# Mutating a nanobody against MqsR

Target, the motility quorum-sensing regulator MqsR: MEKRRAHYDLRAIQAQMSTVAGLRMTVTARHDALRAGVSLQAAVSIIQTLDQTCFYKSMTTHRSHDVWQDVYHGSWRGRMLYIKFQQDATGYFTISFKDI

Starting nanobody, numbered sequentially along the chain: EVQLQASGGGLVQAGGSLRLSCAASGRTSSIFIMAWFRQAPGKEREFVTAINWKTGYTSYTDSVKGRFTISRDNAKNTVYLEMNSLKPEDTAVYYCATSEKPVASRYFIPRNFDYWGQGTQVTVSS

This is the structural model for those sequences.
Amino acid sequence: MEKRRAHYDLRAIQAQMSTVAGLRMTVTARHDALRAGVSLQAAVSIIQTLDQTCFYKSMTTHRSHDVWQDVYHGSWRGRMLYIKFQQDATGYFTISFKDI
Amino acid sequence: EVQLQASGGGLVQAGGSLRLSCAASGRTSSIFIMAWFRQAPGKEREFVTAINWKTGYTSYTDSVKGRFTISRDNAKNTVYLEMNSLKPEDTAVYYCATSEKPVASRYFIPRNFDYWGQGTQVTVSS
């Protein structure tokens, strides 16, 4: 499923992700960020630049229709980045951070 | 390619209203952001407002917030700029522009927009 409005409050995501520890990147997201040449501190900075004009979509997984994932496109050094967030009981996760 | 046709400009007294239109044609499915810029005589082209064509999210420069409203009509591939409470300092040529990529509002500068309309003159008399 997809929708064209953010599911999560971006300001709340940015408040949590103001530090490297707050990124809570999955193993895949961290690996992809570093492969794209984005340090974890740079990832914090990139996430702070996001706003609703670069929101792309919100989506659910095939097997979990009530868990939404918000996708933003970031810009860094002339490159476009695919950045995806999800929430669990303890807060927000960065579950994608890769070159487009 | 995308072609843009801006219209609706004119002369209006301070405090008045105008509605600008920007009609898009060509490969309109590629549009992600539609924006209005303006250029007053002797000044650089500046950002006024934008709409994320896919999601409807909007952004406004501070000097026009509460006075200007951007909207879209996807069936007609057209955006509108409703300008209310116009001031002499709003006098400019207004340009519409598009980007094929999502652009965060801090990057709303002319260089980041791919296609441009020819502009429409707005003149606000005191």

Every structure and binding outcome described here is computed rather than measured.

## Round 1: P102I and Y107N

The starting nanobody, our first lead, has no reliable placement on the target, so its CDR3 residues P102 and Y107 have no known contacts. Do P102I and Y107N reduce its predicted affinity?

Prediction: Yes, affinity seems to decrease. The variant cannot be placed reliably either, so no contacts explain the loss. Both mutations are dropped.

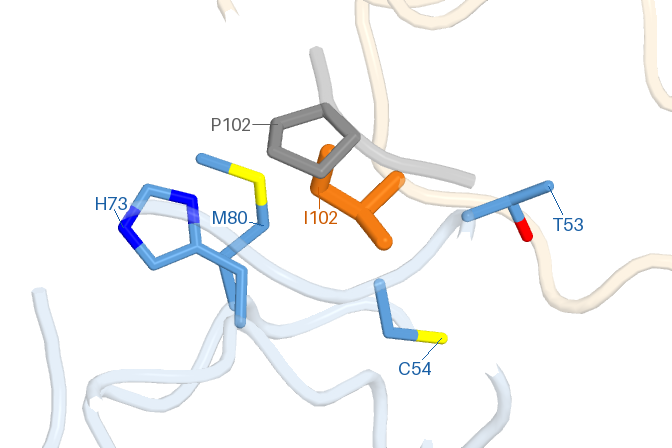
P102I near target T53, C54, H73 and M80, with the old side chain gray, the new one orange and target residues blue. Here and below, any dashes link polar atoms that lie close in one sampled model; the text counts only contacts that most of the models share.

## Round 2: N52Q and S105Y

N52Q lengthens an amide in CDR2, and S105Y adds a ring to CDR3. Neither original residue has known partners. Would this variant be a stronger or a weaker candidate for binding?

Prediction: Weaker, it seems. Its position on the target is uncertain, leaving the cause open. The current lead stays.

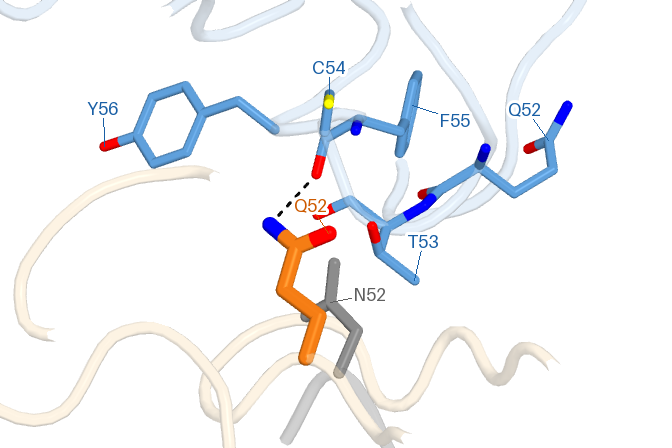
N52Q with target Q52, T53, C54, F55 and Y56.

## Round 3: T55I and A104L

T55I in CDR2 and A104L in CDR3 add hydrophobic bulk where contacts are undefined. In terms of modelled binding, is this an improvement or a regression over the current lead?

Prediction: A regression. The extra nonpolar surface yields no dependable binding mode to interpret, and the pair is discarded.

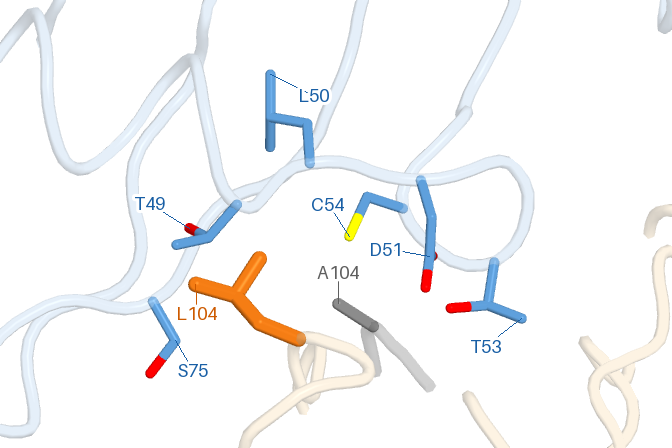
A104L near target T49, D51, T53 and C54.

## Round 4: F32E and A104T

F32E swaps a CDR1 ring for an acid, while A104T adds a branched polar group to CDR3. What the old residues touch is unknown. Claim: this variant and the current lead are predicted to bind about equally. True or false?

Prediction: False; the variant is expected to bind worse. No trustworthy interface shows why, and neither mutation is kept.

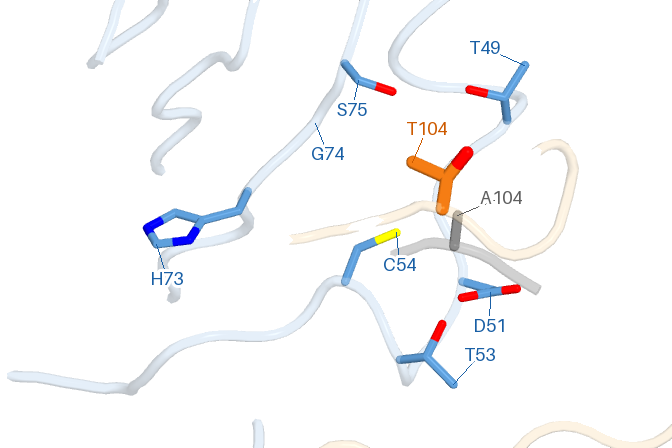
A104T near target T49, C54, H73 and S75.

## Round 5: Y107R and F108L

Y107R and F108L remove adjacent CDR3 rings with no established partners. What consequence does this have for computed binding?

Prediction: Binding becomes weaker. The complex is too uncertain to tell whether the added charge or a missing ring matters. The current lead is unchanged.

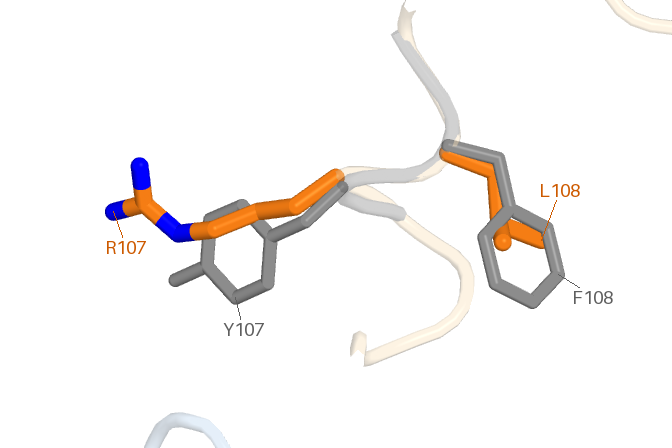
Y107R and F108L, with the old binder laid onto the new pose and no target residue close enough to draw.

## Round 6: I33Q and A104V

I33Q makes a CDR1 position polar, and A104V enlarges one in CDR3, again without known contacts. Is this variant predicted to bind more strongly?

Prediction: No, it appears to bind more weakly. There is no settled placement from which to infer a reason, and the starting design remains the lead.

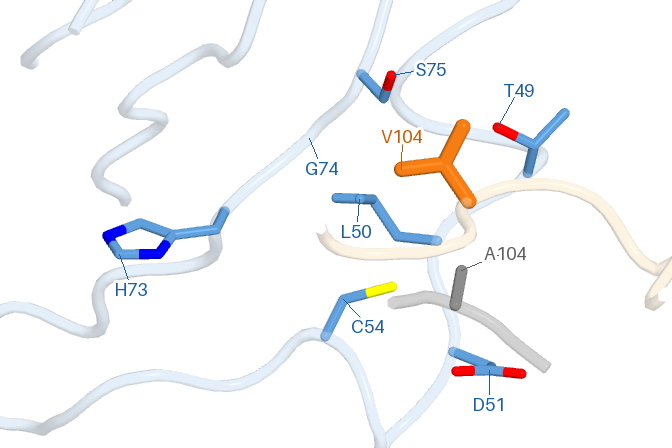
A104V near target T49, L50, C54 and H73.

## Round 7: G56D and F108M

G56D puts an acid in CDR2, and F108M trades a CDR3 ring for a flexible thioether. Neither old residue has assignable contacts. Do these mutations reduce predicted affinity?

Prediction: No, affinity seems to increase. The nanobody now adopts a credible position, with its D56 grazing target R5 and its M108 resting against target T53. Charge attraction or a more adaptable side chain could help, but their effects cannot be separated. Both enter the current lead.

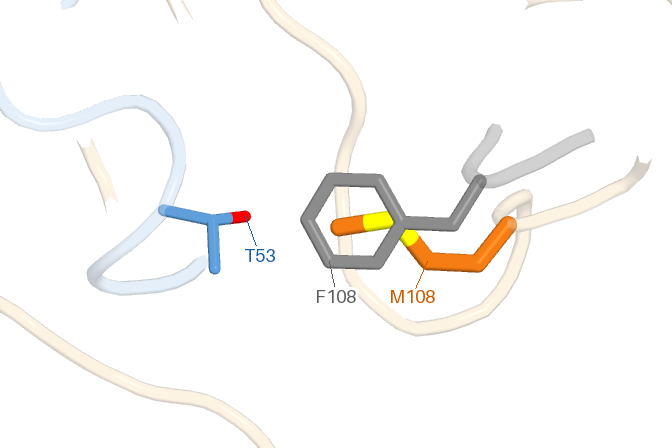
F108M with target T53.

## Round 8: K54S and T58S

In CDR2, K54 lightly brushes target R4 and Y56, while T58 has no consistent partner. Would the K54S, T58S variant be a stronger or a weaker candidate for binding?

Prediction: Weaker, it seems. The placement becomes uncertain again. Serine at 54 may be too short to reach target Y56, although T58S could also contribute. Neither is carried forward.

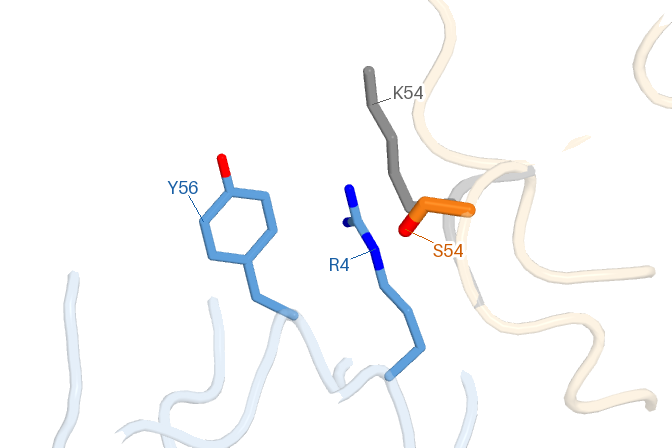
K54S with target R4 and Y56.

## Round 9: K54R and K101M

Binder K54 still skims target R4 and Y56, and K101 in CDR3 lies against target M80. For modelled binding, is K54R with K101M an improvement or a regression?

Prediction: A large improvement. Binder R54 forms a salt bridge with target E2, lies against target Y56 and hydrogen-bonds to that residue's backbone. Its own backbone bonds to target R4, despite their nearby positive charges. Binder M101 nestles against target S75, R79 and M80. Elsewhere, binder P102 gains contact with target S75, while binder T55 loses a backbone hydrogen bond to target R5.

Arginine's broad, donor-rich tip and methionine's uncharged chain plausibly each fit better than lysine. Both join the lead and share the credit.

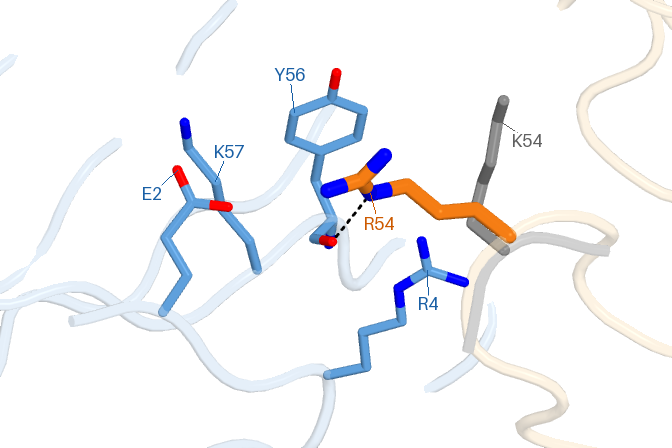
K54R with target E2, R4, Y56 and K57.

## Round 10: Y57W and A104R

Y57 in CDR2 sits against target R5, Q52 and F55 and hydrogen-bonds to the backbone of target A6. Binder A104 just reaches target T49, D51, T53 and C54. Claim: the Y57W, A104R variant and the current lead are predicted to bind about equally. True or false?

Prediction: False; the variant is expected to bind far worse. It loses its defined placement. Tryptophan lacks tyrosine's hydroxyl, and arginine may not fit where alanine does. Both are rejected.

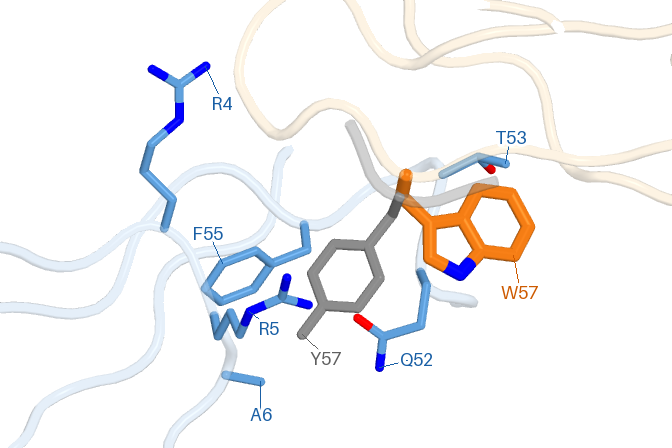
Y57W near target R5, A6, Q52 and F55.

## Round 11: Y57R and S105N

Y57R removes the ring lying against target R5, Q52 and F55. S105N replaces a serine that hydrogen-bonds to target D51 through both backbone and side chain. What consequence do they have for computed binding?

Prediction: Binding becomes much weaker, and no reliable interface remains. The shape and hydroxyl of binder Y57 may be hard to replace, though asparagine could also upset the bonds to target D51. The lead stands.

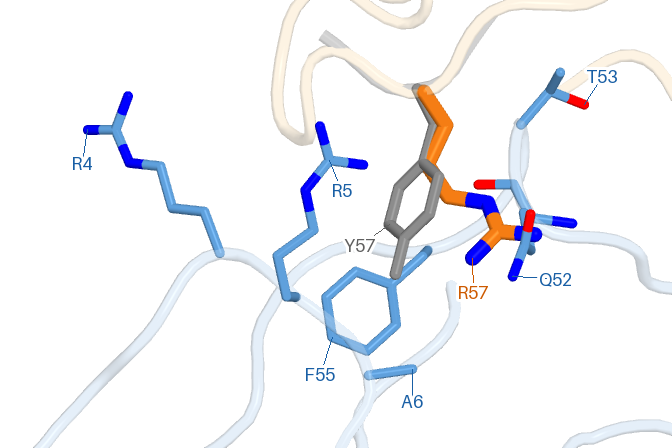
Y57R, with the variant laid onto the earlier design's pose, near target R5, A6, Q52 and F55.

## Round 12: A104Y and S105N

Binder A104 grazes target T49, D51, T53 and C54, while its neighbor S105 bonds to target D51. Is the A104Y, S105N variant predicted to bind more strongly?

Prediction: No, it appears to bind far more weakly. The placement is lost even with binder Y57 intact, suggesting that this stretch of CDR3 has little room for larger residues. Neither mutation is retained.

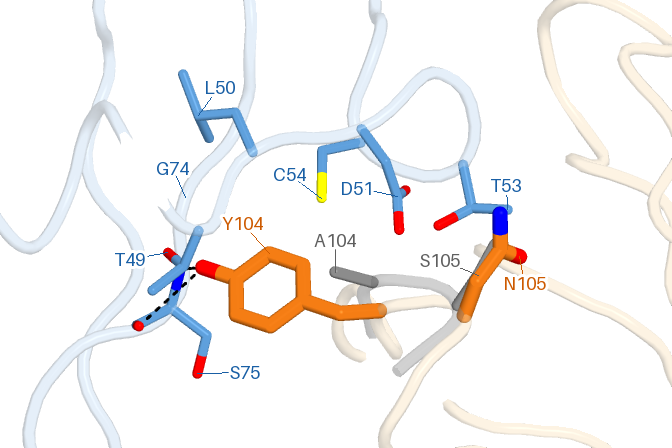
A104Y and S105N near target T49, D51, T53 and C54.

## Round 13: F32Y, T58S, A104G and M108R

Binder F32 rests on target C54 and H73. Target T53 supports binder M108 and is brushed by binder T58 and A104, the latter also skimming target T49, D51 and C54. Do F32Y, T58S, A104G and M108R together reduce predicted affinity?

Prediction: No, affinity seems to increase. Binder Y32 hydrogen-bonds to target H73 and the backbone of target C54, and leans on target H73 and M80. The backbone of binder S58 bonds to target Q52, and binder G104 grazes target T49 and C54. Binder R108 makes a salt bridge to target D51 and a hydrogen bond to target T53.

Nearby, binder N52 meets target T53, binder S59 bonds to target D51, and binder S105 pairs backbones with target T49. Binder I33, T55 and P102 lose packing against target T53, Y56 and C54, respectively. The new polar bonds probably outweigh those losses, though no single mutation can be credited. All four are kept.

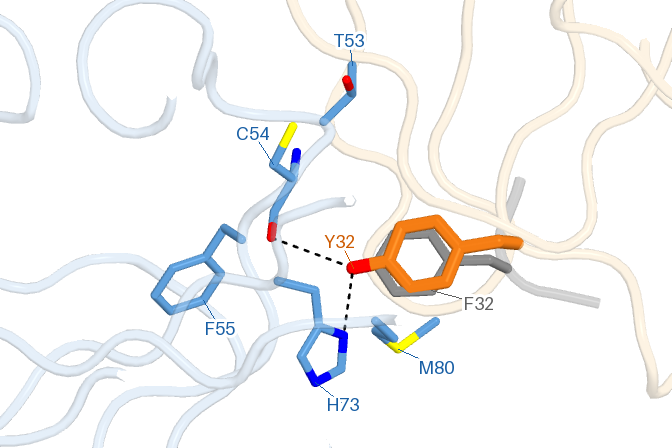
F32Y near target C54, H73 and M80.

## Round 14: E100R and R108F

In CDR3, E100 only just reaches target M80, while R108 bonds to target D51 and T53. Would the E100R, R108F variant be a stronger or a weaker candidate for binding?

Prediction: Stronger, it seems. Binder R100 likewise only grazes target M80, and the restored F108 lies against target D51. Binder I33 and P102 gain packing against target T53 and S75, respectively. A snugger fit may compensate for the lost salt bridge, but the contacts do not reveal what E100R contributes. This variant becomes the current lead.

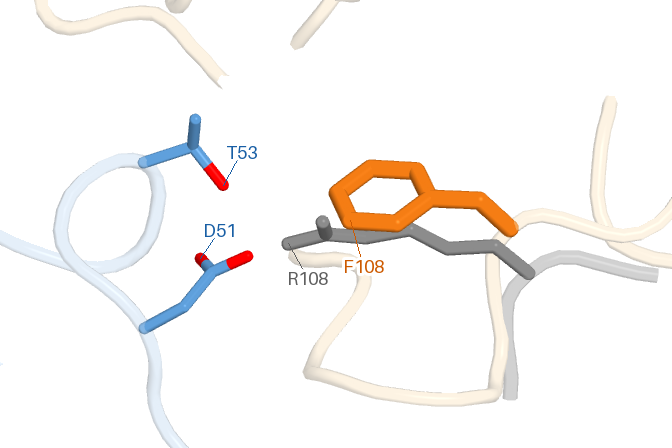
R108F with target D51 and T53.

## Round 15: R54H and Y57R

Binder R54 lies against and hydrogen-bonds to target R4 and Y56. Binder Y57 contacts target R5, A6, Q52 and F55. For modelled binding, is R54H with Y57R an improvement or a regression?

Prediction: A regression. Binder H54 finds no lasting partner, while binder R57 touches target Q52 and bonds to the backbone of target R4. Binder T55 loses its hold on target R5 and F55, and binder Y32 loses its bond to target C54. Shorter reach at 54 and the missing ring at 57 probably loosen CDR2. Both mutations are dropped.

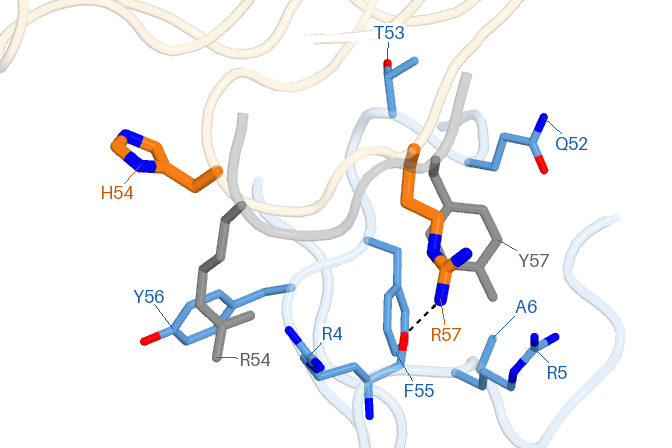
Y57R and R54H near target R4, R5, Q52, F55 and Y56.

## Round 16: S58R and S105R

Binder S58 and S105 use their backbones to hydrogen-bond to target Q52 and T49, respectively. Claim: the S58R, S105R variant and the current lead are predicted to bind about equally. True or false?

Prediction: False; the variant is expected to bind far worse. Binder R58 has no stable contact, and the backbone of binder R105 bonds to target D51 and T53 instead. Target T53 exchanges packing with binder I33 and N52 for contacts with binder Y57, V103 and F108. Binder Y32 loses its bond to target C54. The bulky arginines seem to force a less favorable arrangement, and the lead is unchanged.

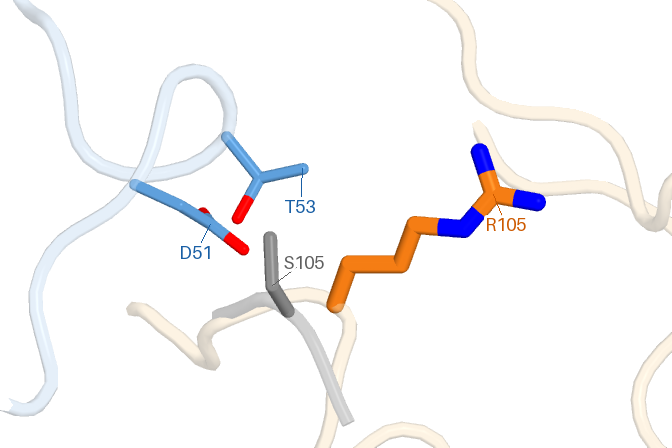
S105R with target D51 and T53, the old binder laid onto the new pose.

## Round 17: S58T and G104A

The backbone of binder S58 bonds to target Q52, and binder G104 skims target T49, D51 and C54. S58T and G104A each restore a methyl group. What consequence does this have for computed binding?

Prediction: Binding becomes weaker. Binder T58 keeps the bond and binder A104 rests against target T49, so the contacts offer no clear explanation. Glycine may allow a better loop shape. Neither reversal is kept.

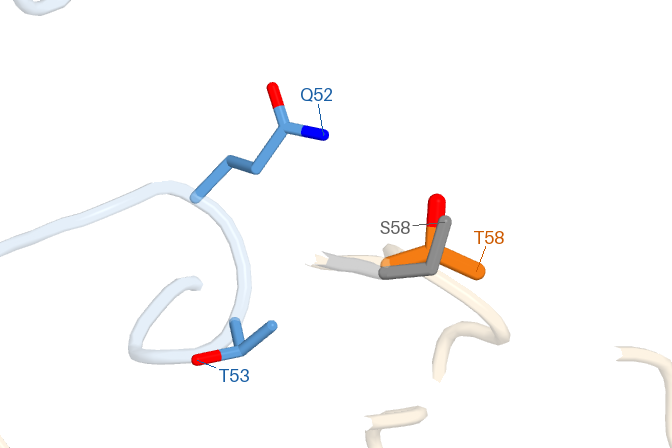
S58T with target Q52 and T53.

## Round 18: M101Q and P102I

Binder M101 lies against target S75, R79 and M80, and binder P102 against target H73, G74, S75 and M80. Is the M101Q, P102I variant predicted to bind more strongly?

Prediction: No, it appears to bind far more weakly. Binder Q101 retains only target M80, and binder I102 merely brushes target S75. Binder S105 gains hydrogen bonds to target D51, but binder Y32 loses its bond to target C54, and binder I33 and N52 stop packing against target T53. Added polarity and the loss of proline's rigidity may unseat CDR3. The pair is discarded.

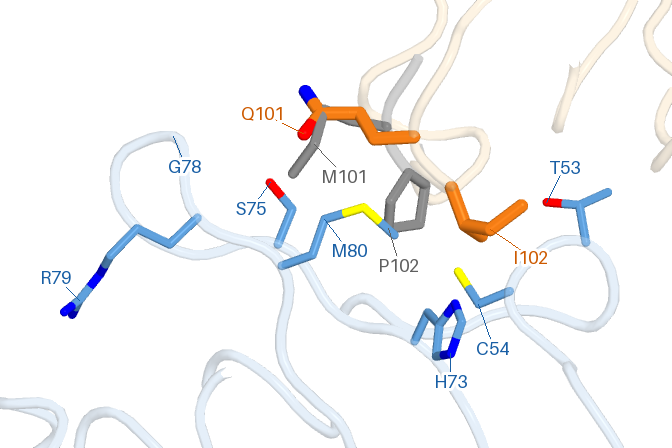
P102I and M101Q near target H73, S75, R79 and M80.

## The resulting design

The round 14 lead is the best overall, with a confidently modelled interface and far better predicted binding than the start. It carries F32Y, K54R, G56D, T58S, E100R, K101M and A104G, with position 108 back at phenylalanine.

Final sequence: EVQLQASGGGLVQAGGSLRLSCAASGRTSSIYIMAWFRQAPGKEREFVTAINWRTDYSSYTDSVKGRFTISRDNAKNTVYLEMNSLKPEDTAVYYCATSRMPVGSRYFIPRNFDYWGQGTQVTVSS

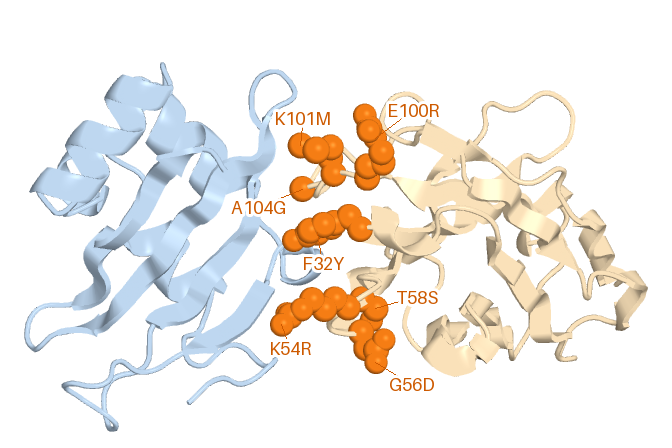
The final complex, with the target pale blue, the binder pale orange and side chains that differ from the start as orange spheres.

## What MqsR wants from a binder

Because mutations always come in groups, these preferences are inferences. In CDR1, the predictions favor an aromatic hydrogen-bonder, Y32, facing target C54 and H73, while binder I33 and N52 meet target T53. In CDR2, they favor the long, donor-rich R54 alongside T55 at target Y56, tyrosine at 57 against target R5, Q52 and F55, and a small residue at 58.

In CDR3, they favor nonpolar M101 and rigid P102 around target S75 and M80, followed by compact G104 and S105 near target T49. The rings of binder Y107 and F108 cover target T49 and D51, although position 108 also accepts methionine or arginine in improved variants.

The predictions disfavor shortening binder residue 54, replacing Y57, disrupting the M101–P102 pair, and adding bulk at 58, 104 or 105.